The starting design is an antibody Fv set against a putative pre-16S rRNA nuclease from Aeriscardovia sp.

Target sequence: MKCMGVDLGKRRIGLALGESESLMAWPLRTVEAGGDPFFALDEVSEIAIEEGVGLVAVGLPLNMDGSFGPSARAALRWKEAFEKMVPCRVETADERLTTLSAHRELESMGMRANRHMRVVDQLSAVMILQSAMERERGRKSAGSGQ

Starting design: VH: QVQLQESGPGLVKPSGTLSLTCAVSGGSIPSSFDWTWVRQPPGRGLEWIGEIDRRGIPNYNPSLKSRVTISVDQSKSQFSLKLTSVTAADTAVYYCLRNRGSRSAWGQGTLVTVSS VL: DIQLTQSPSSLSASVGDRVTITCRASQSIIIFLNWYQQKPGKAPKFLIFSAKFPSSGVPSRFSGGGSGTDFTLTISSLQPEDFATYYCQQTFSTYYTFGQGTKVEIK

Modelled complex:
Amino acid sequence: MKCMGVDLGKRRIGLALGESESLMAWPLRTVEAGGDPFFALDEVSEIAIEEGVGLVAVGLPLNMDGSFGPSARAALRWKEAFEKMVPCRVETADERLTTLSAHRELESMGMRANRHMRVVDQLSAVMILQSAMERERGRKSAGSGQ
Amino acid sequence: QVQLQESGPGLVKPSGTLSLTCAVSGGSIPSSFDWTWVRQPPGRGLEWIGEIDRRGIPNYNPSLKSRVTISVDQSKSQFSLKLTSVTAADTAVYYCLRNRGSRSAWGQGTLVTVSS
Amino acid sequence: DIQLTQSPSSLSASVGDRVTITCRASQSIIIFLNWYQQKPGKAPKFLIFSAKFPSSGVPSRFSGGGSGTDFTLTISSLQPEDFATYYCQQTFSTYYTFGQGTKVEIK
């Protein structure tokens, strides 16, 4: 099943594509949001439809203690609007550790993450999507133990 | 099925301005897109010129930035390329494309010759 | 300014040969590298994205590899229809660059 990962941001939205059976994910593109991710809702929806994805995973930026902050509530409002625009299943994915991992990956290569934010957003979307696809595979394995 | 077609003069005099239009047609016209120009001198490699996003914000090849303008007319589903102060080095096939990575739609290309 | 250098600039090979084309970036671009195929008189066709993922409809004889600064395109068994020029392209920076191209001629 083809899947899409979404790393929401006010300025930019990172997108990734993947294949749930192989657990492969790769960067797709960055969508400019201009300060409000709702301005990019149409474009992200068009991309999801064009790619024929069966699952979209939207990053959920919880506080480190697992509580909902303003960013997590904003992500849920965006996800709810997005669900009305696409024919596929849309889920949230906990991103408390994925953005930090994307920054570490760039820094381990000697790169300054703040100079490459378009790339960081896409790598974060890859990690969000990988986490969601691993959950989906674990869910199917538990169900198929029938 | 989005289709792209370049149009404009095939011959431009040195020091003049190269002006091309890319018309978008087919099916439902996308509400948002990144529009790109790429060129290829005869017998030579590809060169990315620049692109413009759905908000009208351009991003240009630094080597061409001082001479290039990309603009969008959303009411006509068209975008354009203007390249000023042309020389023989600007002779090339010019392609427009909608940038969607592996699903990008390319125009057929149009040859523009810079000659007296 | 990310420069891509392809090797070789041209080659001639027989049907059935294994062909390897390399692309070297002037700095790390992670996996943000694409490959294009261009036949004479036609627009470039997207072949490989993100270093190793084939585009839809690309024959299985085409494979991509590498990361960082060193990338390869391999044709495992060259076919007559693979006569073309191949370009790598980086999408790591905000403005894209192409390699100079590799022309593949069939003997």

Numbering runs sequentially along each chain. Binder residues are marked VH or VL, and unmarked residues belong to the target. The structures and the effect of every mutation are computed, not measured.

VH sits on a largely acidic face, where VH Arg54, Arg55, Arg98, Arg100 and Arg103 form salt bridges among the target's Glu32, Glu43, Glu46, Glu50 and Glu51. VH Asp34 pairs with target Arg29. VL lays isoleucine and phenylalanine side chains over a more hydrophobic surface, comprising the target's strand residues Met24, Trp26 and Pro27 and a patch around Met109, Met111 and Val119.

## Trial 1: VH Arg54

In the VH p.Arg54Tyr variant, predicted recognition of the target is poorer than in the starting design. This CDR-H2 arginine forms a salt bridge with Glu43, hydrogen-bonds to the Phe39 backbone and rests against Phe39 and Ala40. The variant cannot be placed reliably, but tyrosine's lack of a charge to pair with Glu43 is a plausible cause. The starting design remains the incumbent.

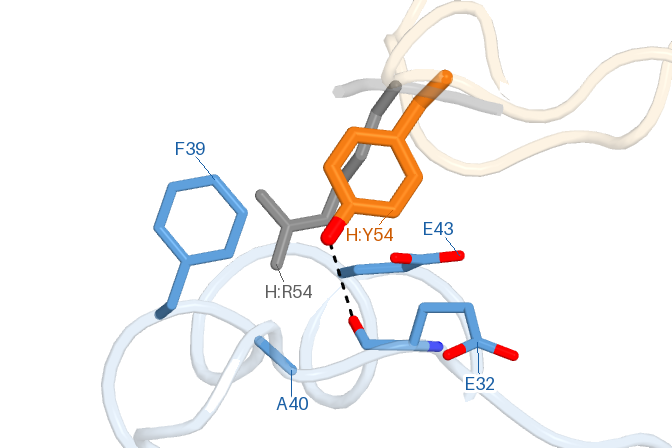
VH p.Arg54Tyr, with the old side chain in gray, the new one in orange, and target Glu32, Phe39, Ala40 and Glu43 in blue. Here and below, any dashes link polar atoms that lie close in one sampled model; a bond that most other predictions lack is treated as absent in the text.

## Trial 2: VH Arg100

Relative to the incumbent, VH p.Arg100Lys is predicted to bind more weakly. The CDR-H3 arginine bridges Glu46 and Glu50 and lies against Ile47, close to the like-charged Arg29. No dependable binding arrangement emerges with lysine. Since the charge is conserved, arginine's reach and broad guanidinium group may be what matters, and it stays.

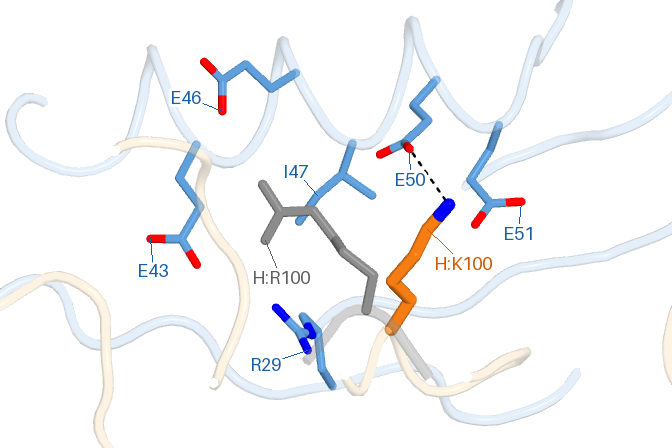
VH p.Arg100Lys among target Arg29, Glu46, Ile47 and Glu50.

## Trial 3: VL Ser50

Introducing VL p.Ser50Gly lowers the binder's predicted affinity for the target. The CDR-L2 serine only grazes Trp26 and Pro27, and the variant's placement is uncertain, so the contacts explain little. Glycine may make the loop too flexible. The mutation is dropped.

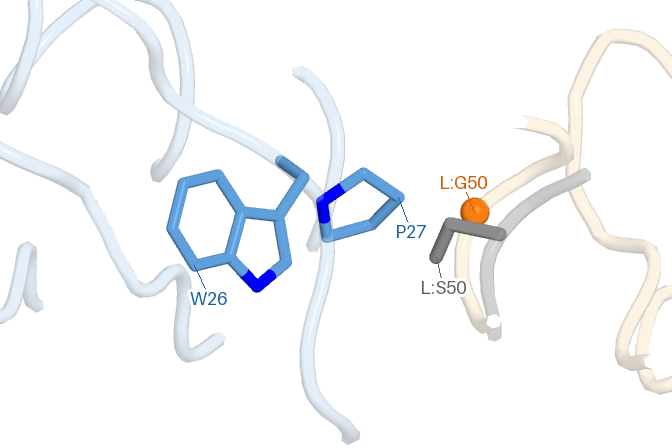
VL p.Ser50Gly beside target Trp26 and Pro27.

## Trial 4: VL Thr94

The takeaway for VL p.Thr94Leu is that modelled binding deteriorates. The CDR-L3 threonine has only marginal contact with Arg118, and the leucine variant yields no trustworthy complex. Leucine gives up a hydroxyl and beta branching, but the contacts do not show whether either matters. Threonine is retained.

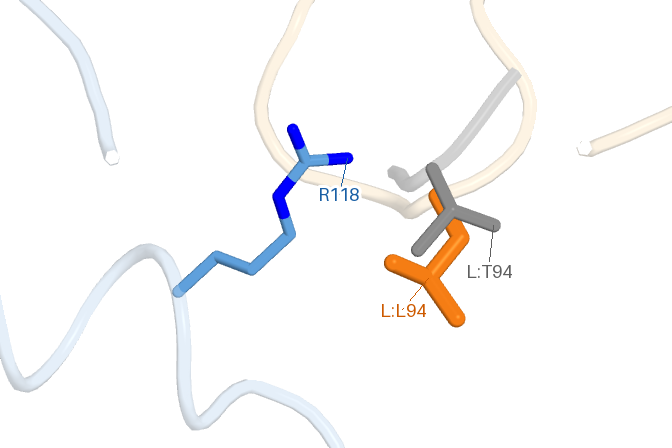
VL p.Thr94Leu near target Arg118.

## Trial 5: VL Phe32

Engineered into the incumbent, the VL p.Phe32Leu mutation is expected to loosen binding. The CDR-L1 ring nestles against Pro27, Val119 and Leu123, spanning a strand and a helix of the target. Leucine's contacts cannot be assigned with confidence. Although hydrophobic, it may be too small to cover that span, and the phenylalanine stays.

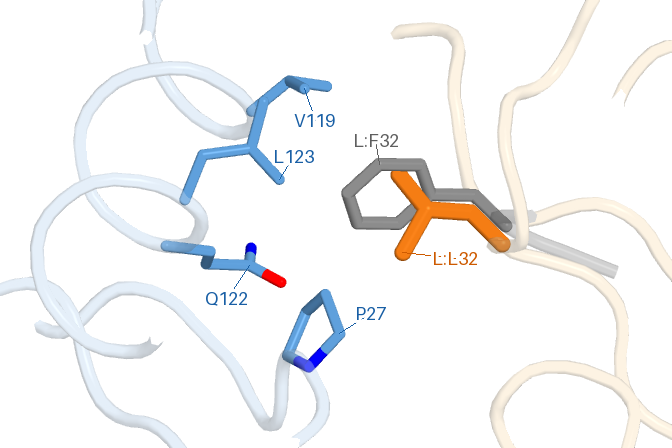
VL p.Phe32Leu with target Pro27, Val119, Gln122 and Leu123.

## Trial 6: VH Asp53

The predicted outcome of VH p.Asp53Asn is a gain in binding. The CDR-H2 aspartate just reaches Glu32, whereas asparagine makes no consistent target contact. Elsewhere, VL Ile30 gains packing against target Leu106. Removing a negative charge beside a glutamate, with little change in shape, may relieve repulsion. This variant becomes the incumbent.

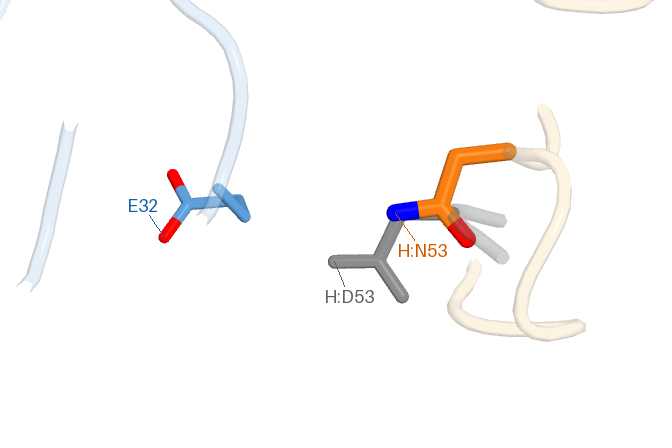
VH p.Asp53Asn near target Glu32.

## Trial 7: VH Asp34

In the VH p.Asp34Gly variant, computed recognition of the target is poorer. The CDR-H1 aspartate forms a salt bridge with Arg29, which glycine scarcely reaches, and VH Arg54 also loses its hydrogen bond to the target's Phe39 backbone. An acidic side chain appears useful here because it has a basic partner within this otherwise acidic face. The aspartate is kept.

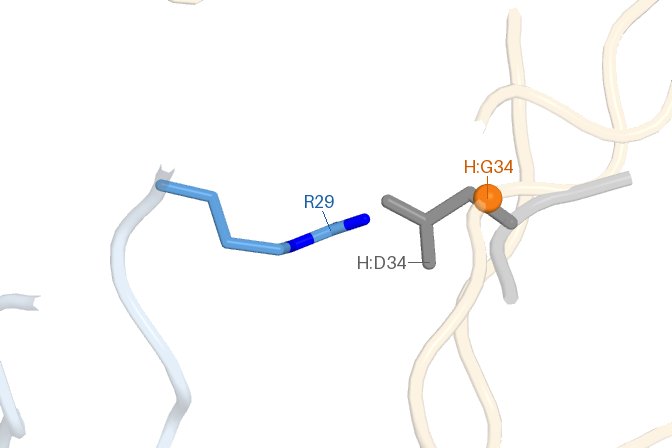
VH p.Asp34Gly beside target Arg29.

## Trial 8: VH Phe33

Relative to the incumbent, VH p.Phe33Tyr is predicted to bind far better. The CDR-H1 phenylalanine lies against Glu50. Tyrosine keeps that contact, adds packing with Arg29 and Ile47, and hydrogen-bonds to Glu51, suggesting that its hydroxyl suits this polar surface.

Nearby, VH Ser32 gains a hydrogen bond to the Glu43 backbone, and new salt bridges join VH Arg54 to Glu46 and VH Arg55 to Glu43, although VH Arg54 loses its hydrogen bond to Phe39. The benefit may therefore involve both loops settling against the target helix. The mutation is carried forward.

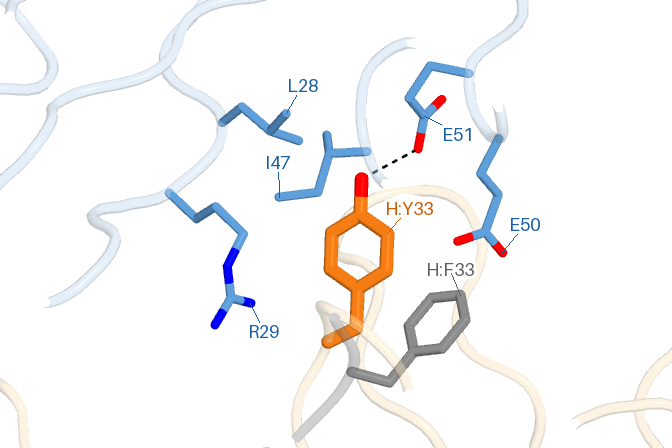
VH p.Phe33Tyr among target Leu28, Arg29, Ile47, Glu50 and Glu51.

## Trial 9: VL Phe53

Introducing VL p.Phe53Thr sharply lowers predicted affinity. The CDR-L2 phenylalanine covers Met24 and Trp26, which the smaller, more polar threonine merely brushes. VH Ser32 also loses hydrogen bonds to target Glu46 and the Glu43 backbone. Lost hydrophobic burial is the likely cause, and the incumbent stands.

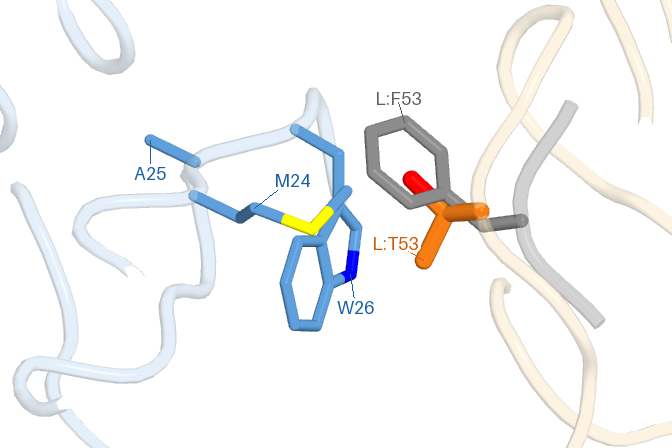
VL p.Phe53Thr beside target Met24, Ala25 and Trp26.

## Trial 10: VH Asn99

For VH p.Asn99Asp, the takeaway is that predicted binding deteriorates. Both side chains at this CDR-H3 position make only glancing contact with Arg29. Elsewhere, VL Phe92 loses its backbone hydrogen bond to Arg118, VH Ser32 gains packing with Glu43, and VH Arg103 moves clear of Lys2. These mixed shifts give no clear explanation, though added negative charge may be unwelcome near the target's glutamates. Asparagine stays.

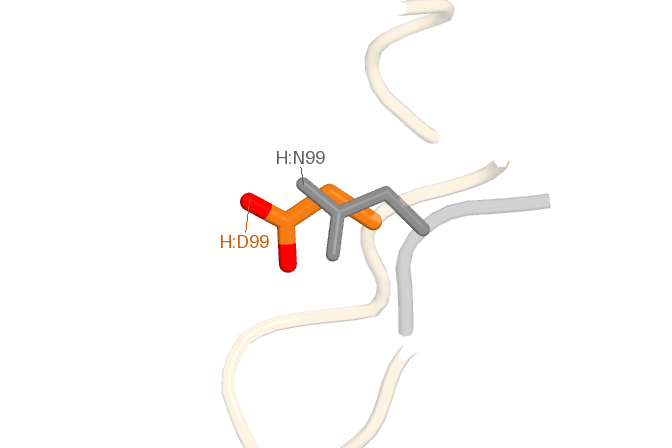
VH p.Asn99Asp, with no target residue near enough to be drawn.

## Trial 11: VL Phe49

Engineered into the incumbent, the VL p.Phe49Trp mutation greatly loosens modelled binding. This framework phenylalanine sits against Trp26, and the tryptophan variant has no reliable placement on the target. The larger indole may not fit the space that a phenyl ring occupies. The mutation is discarded.

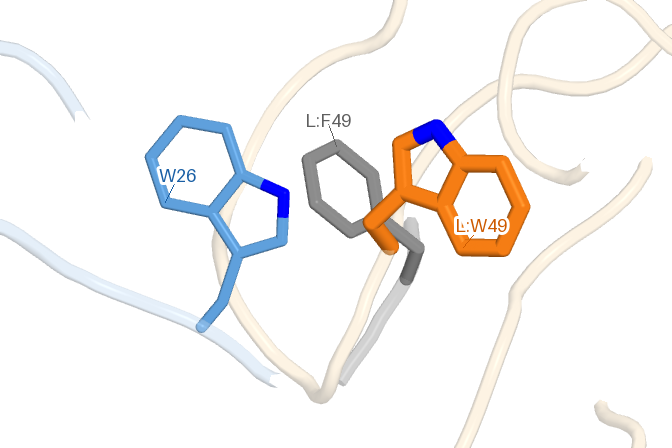
VL p.Phe49Trp next to target Trp26.

## Trial 12: VL Ile31

The computed outcome of VL p.Ile31Asn is a large loss of binding. The CDR-L1 isoleucine presses against Pro27, while asparagine leaves the complex too uncertain to interpret. A polar amide is probably a poor partner for the nonpolar proline ring, and isoleucine is retained.

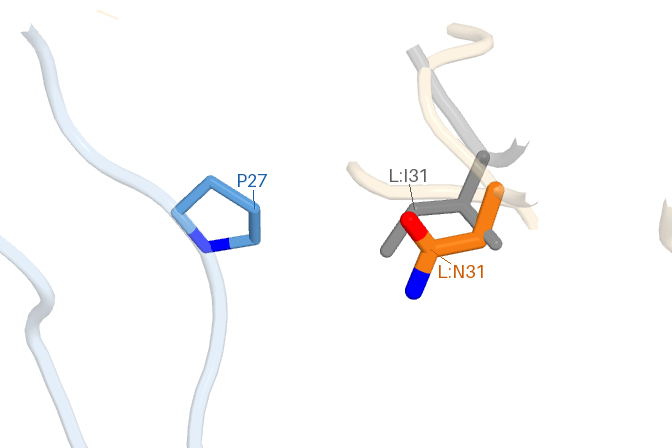
VL p.Ile31Asn next to target Pro27.

## Trial 13: VH Ser102

In the VH p.Ser102Asn variant, predicted recognition of the target is better. The CDR-H3 serine has no lasting target contact, but asparagine lies against Leu28 and hydrogen-bonds to Glu51, plausibly because its amide reaches farther.

Its neighbours adjust as well. VH Arg100 takes over packing against target Arg29 and Ile47 from VH Tyr33, which gains a hydrogen bond to Glu50, while VH Ser32 loses its bond to the Glu43 backbone. This variant becomes the incumbent.

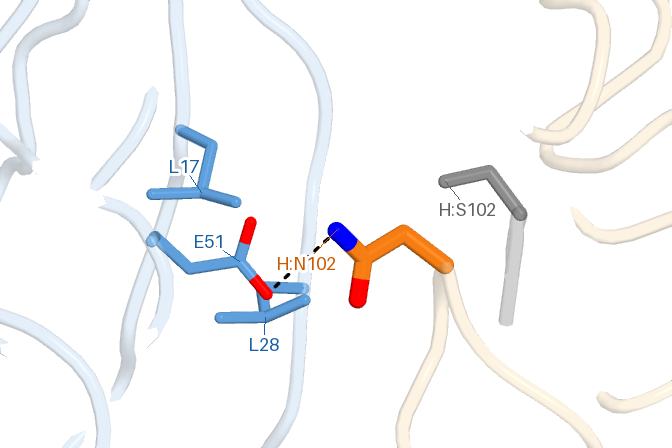
VH p.Ser102Asn with target Leu17, Leu28 and Glu51.

## Trial 14: VL Thr94

Relative to the incumbent, VL p.Thr94Tyr is expected to bind about the same. Threonine now makes no persistent target contact, and tyrosine only skims Arg115 and Arg118. Tolerance of this large ring suggests that bulk alone does not explain the earlier leucine result, although the surrounding design has since changed. The incumbent keeps threonine.

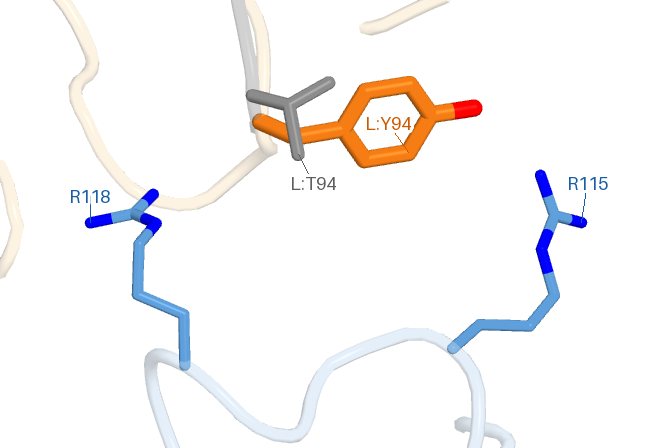
VL p.Thr94Tyr near target Arg115 and Arg118.

## Trial 15: VH Arg103

Introducing VH p.Arg103Lys leaves predicted affinity about where it is. Lysine preserves the salt bridge that this CDR-H3 arginine makes with Glu51, so the guanidinium group seems dispensable here, in contrast to VH position 100. The mutation is not carried forward.

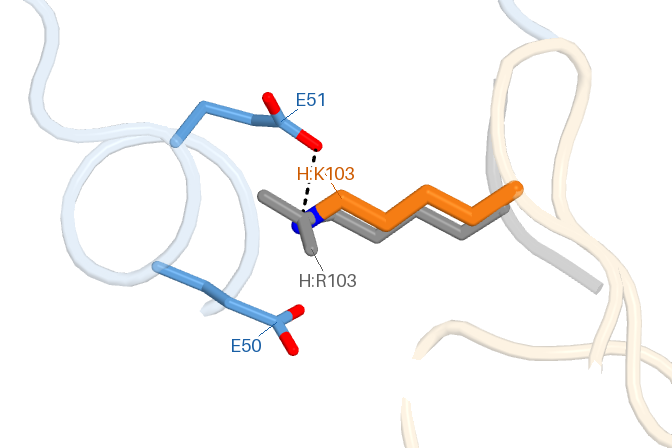
VH p.Arg103Lys beside target Glu50 and Glu51.

## Trial 16: VH Arg103

The takeaway for VH p.Arg103His is that modelled binding holds roughly steady. Histidine replaces the salt bridge to Glu51 with a hydrogen bond. Because histidine is mostly uncharged at neutral pH, a polar contact may be enough at this position. The incumbent keeps arginine.

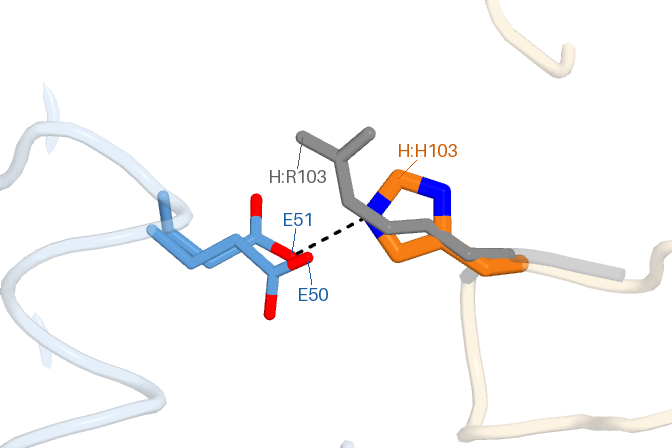
VH p.Arg103His beside target Glu50 and Glu51.

## Trial 17: VL Ser93

Engineered into the incumbent, the VL p.Ser93Lys mutation is predicted to loosen binding. Serine and lysine alike sit at the edge of contact with Arg118, and VH Ser31 gains a hydrogen bond to target Glu46, so the contacts do not account for the loss. Repulsion between the new CDR-L3 charge and Arg118 is one possibility. Serine stays.

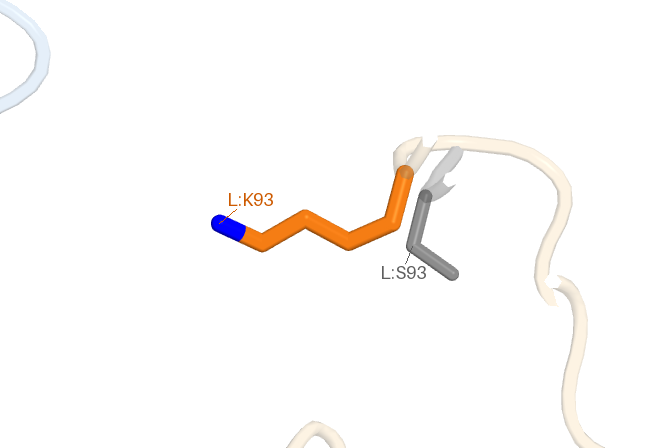
VL p.Ser93Lys, with no target residue close enough to appear.

## The resulting design

The best design overall carries p.Asp53Asn, p.Phe33Tyr and p.Ser102Asn, all in VH. It is predicted to bind far better than the starting design, and its interface is modelled with confidence.

Final design: VH: QVQLQESGPGLVKPSGTLSLTCAVSGGSIPSSYDWTWVRQPPGRGLEWIGEINRRGIPNYNPSLKSRVTISVDQSKSQFSLKLTSVTAADTAVYYCLRNRGNRSAWGQGTLVTVSS VL: DIQLTQSPSSLSASVGDRVTITCRASQSIIIFLNWYQQKPGKAPKFLIFSAKFPSSGVPSRFSGGGSGTDFTLTISSLQPEDFATYYCQQTFSTYYTFGQGTKVEIK

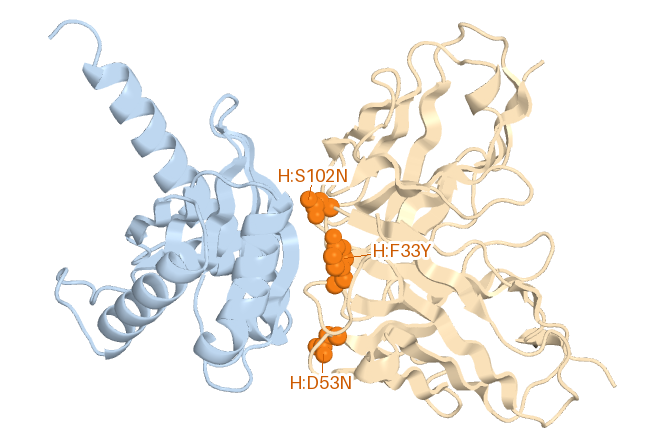
The whole final complex, with the target in pale blue, the binder in pale orange, and side chains that differ from the start as orange spheres.

## What this target wants

On the acidic face, the predictions favor arginines and neutral hydrogen-bond donors. VH Arg54 pairs with target Glu43 and Glu46, and VH Arg100 with Glu50 and Glu51. VH Tyr33 offers a hydroxyl-bearing ring to Glu50, and VH Asn102 an amide to Glu51. Negative charge is favored at VH Asp34, opposite Arg29, whereas asparagine is preferred over aspartate at VH positions 53 and 99. VH position 103 accepts arginine, lysine or histidine.

On the hydrophobic face, the predictions favor closely fitted nonpolar side chains: VL Ile31 and VL Phe32 at Pro27, VL Phe49 at Trp26, and VL Phe53 across Met24 and Trp26. VL Ile30 and VL Phe92 extend this cover toward Met109 and Met111, but neither is tested by mutation.

The largest predicted penalties come from polar replacements at VL positions 31 and 53 and from enlarging VL Phe49 to tryptophan. The predictions also argue against tyrosine at VH 54, lysine at VH 100 and leucine at VL 32. Even lightly engaged positions deserve care, since glycine at VL 50, lysine at VL 93 and leucine at VL 94 each weaken predicted binding.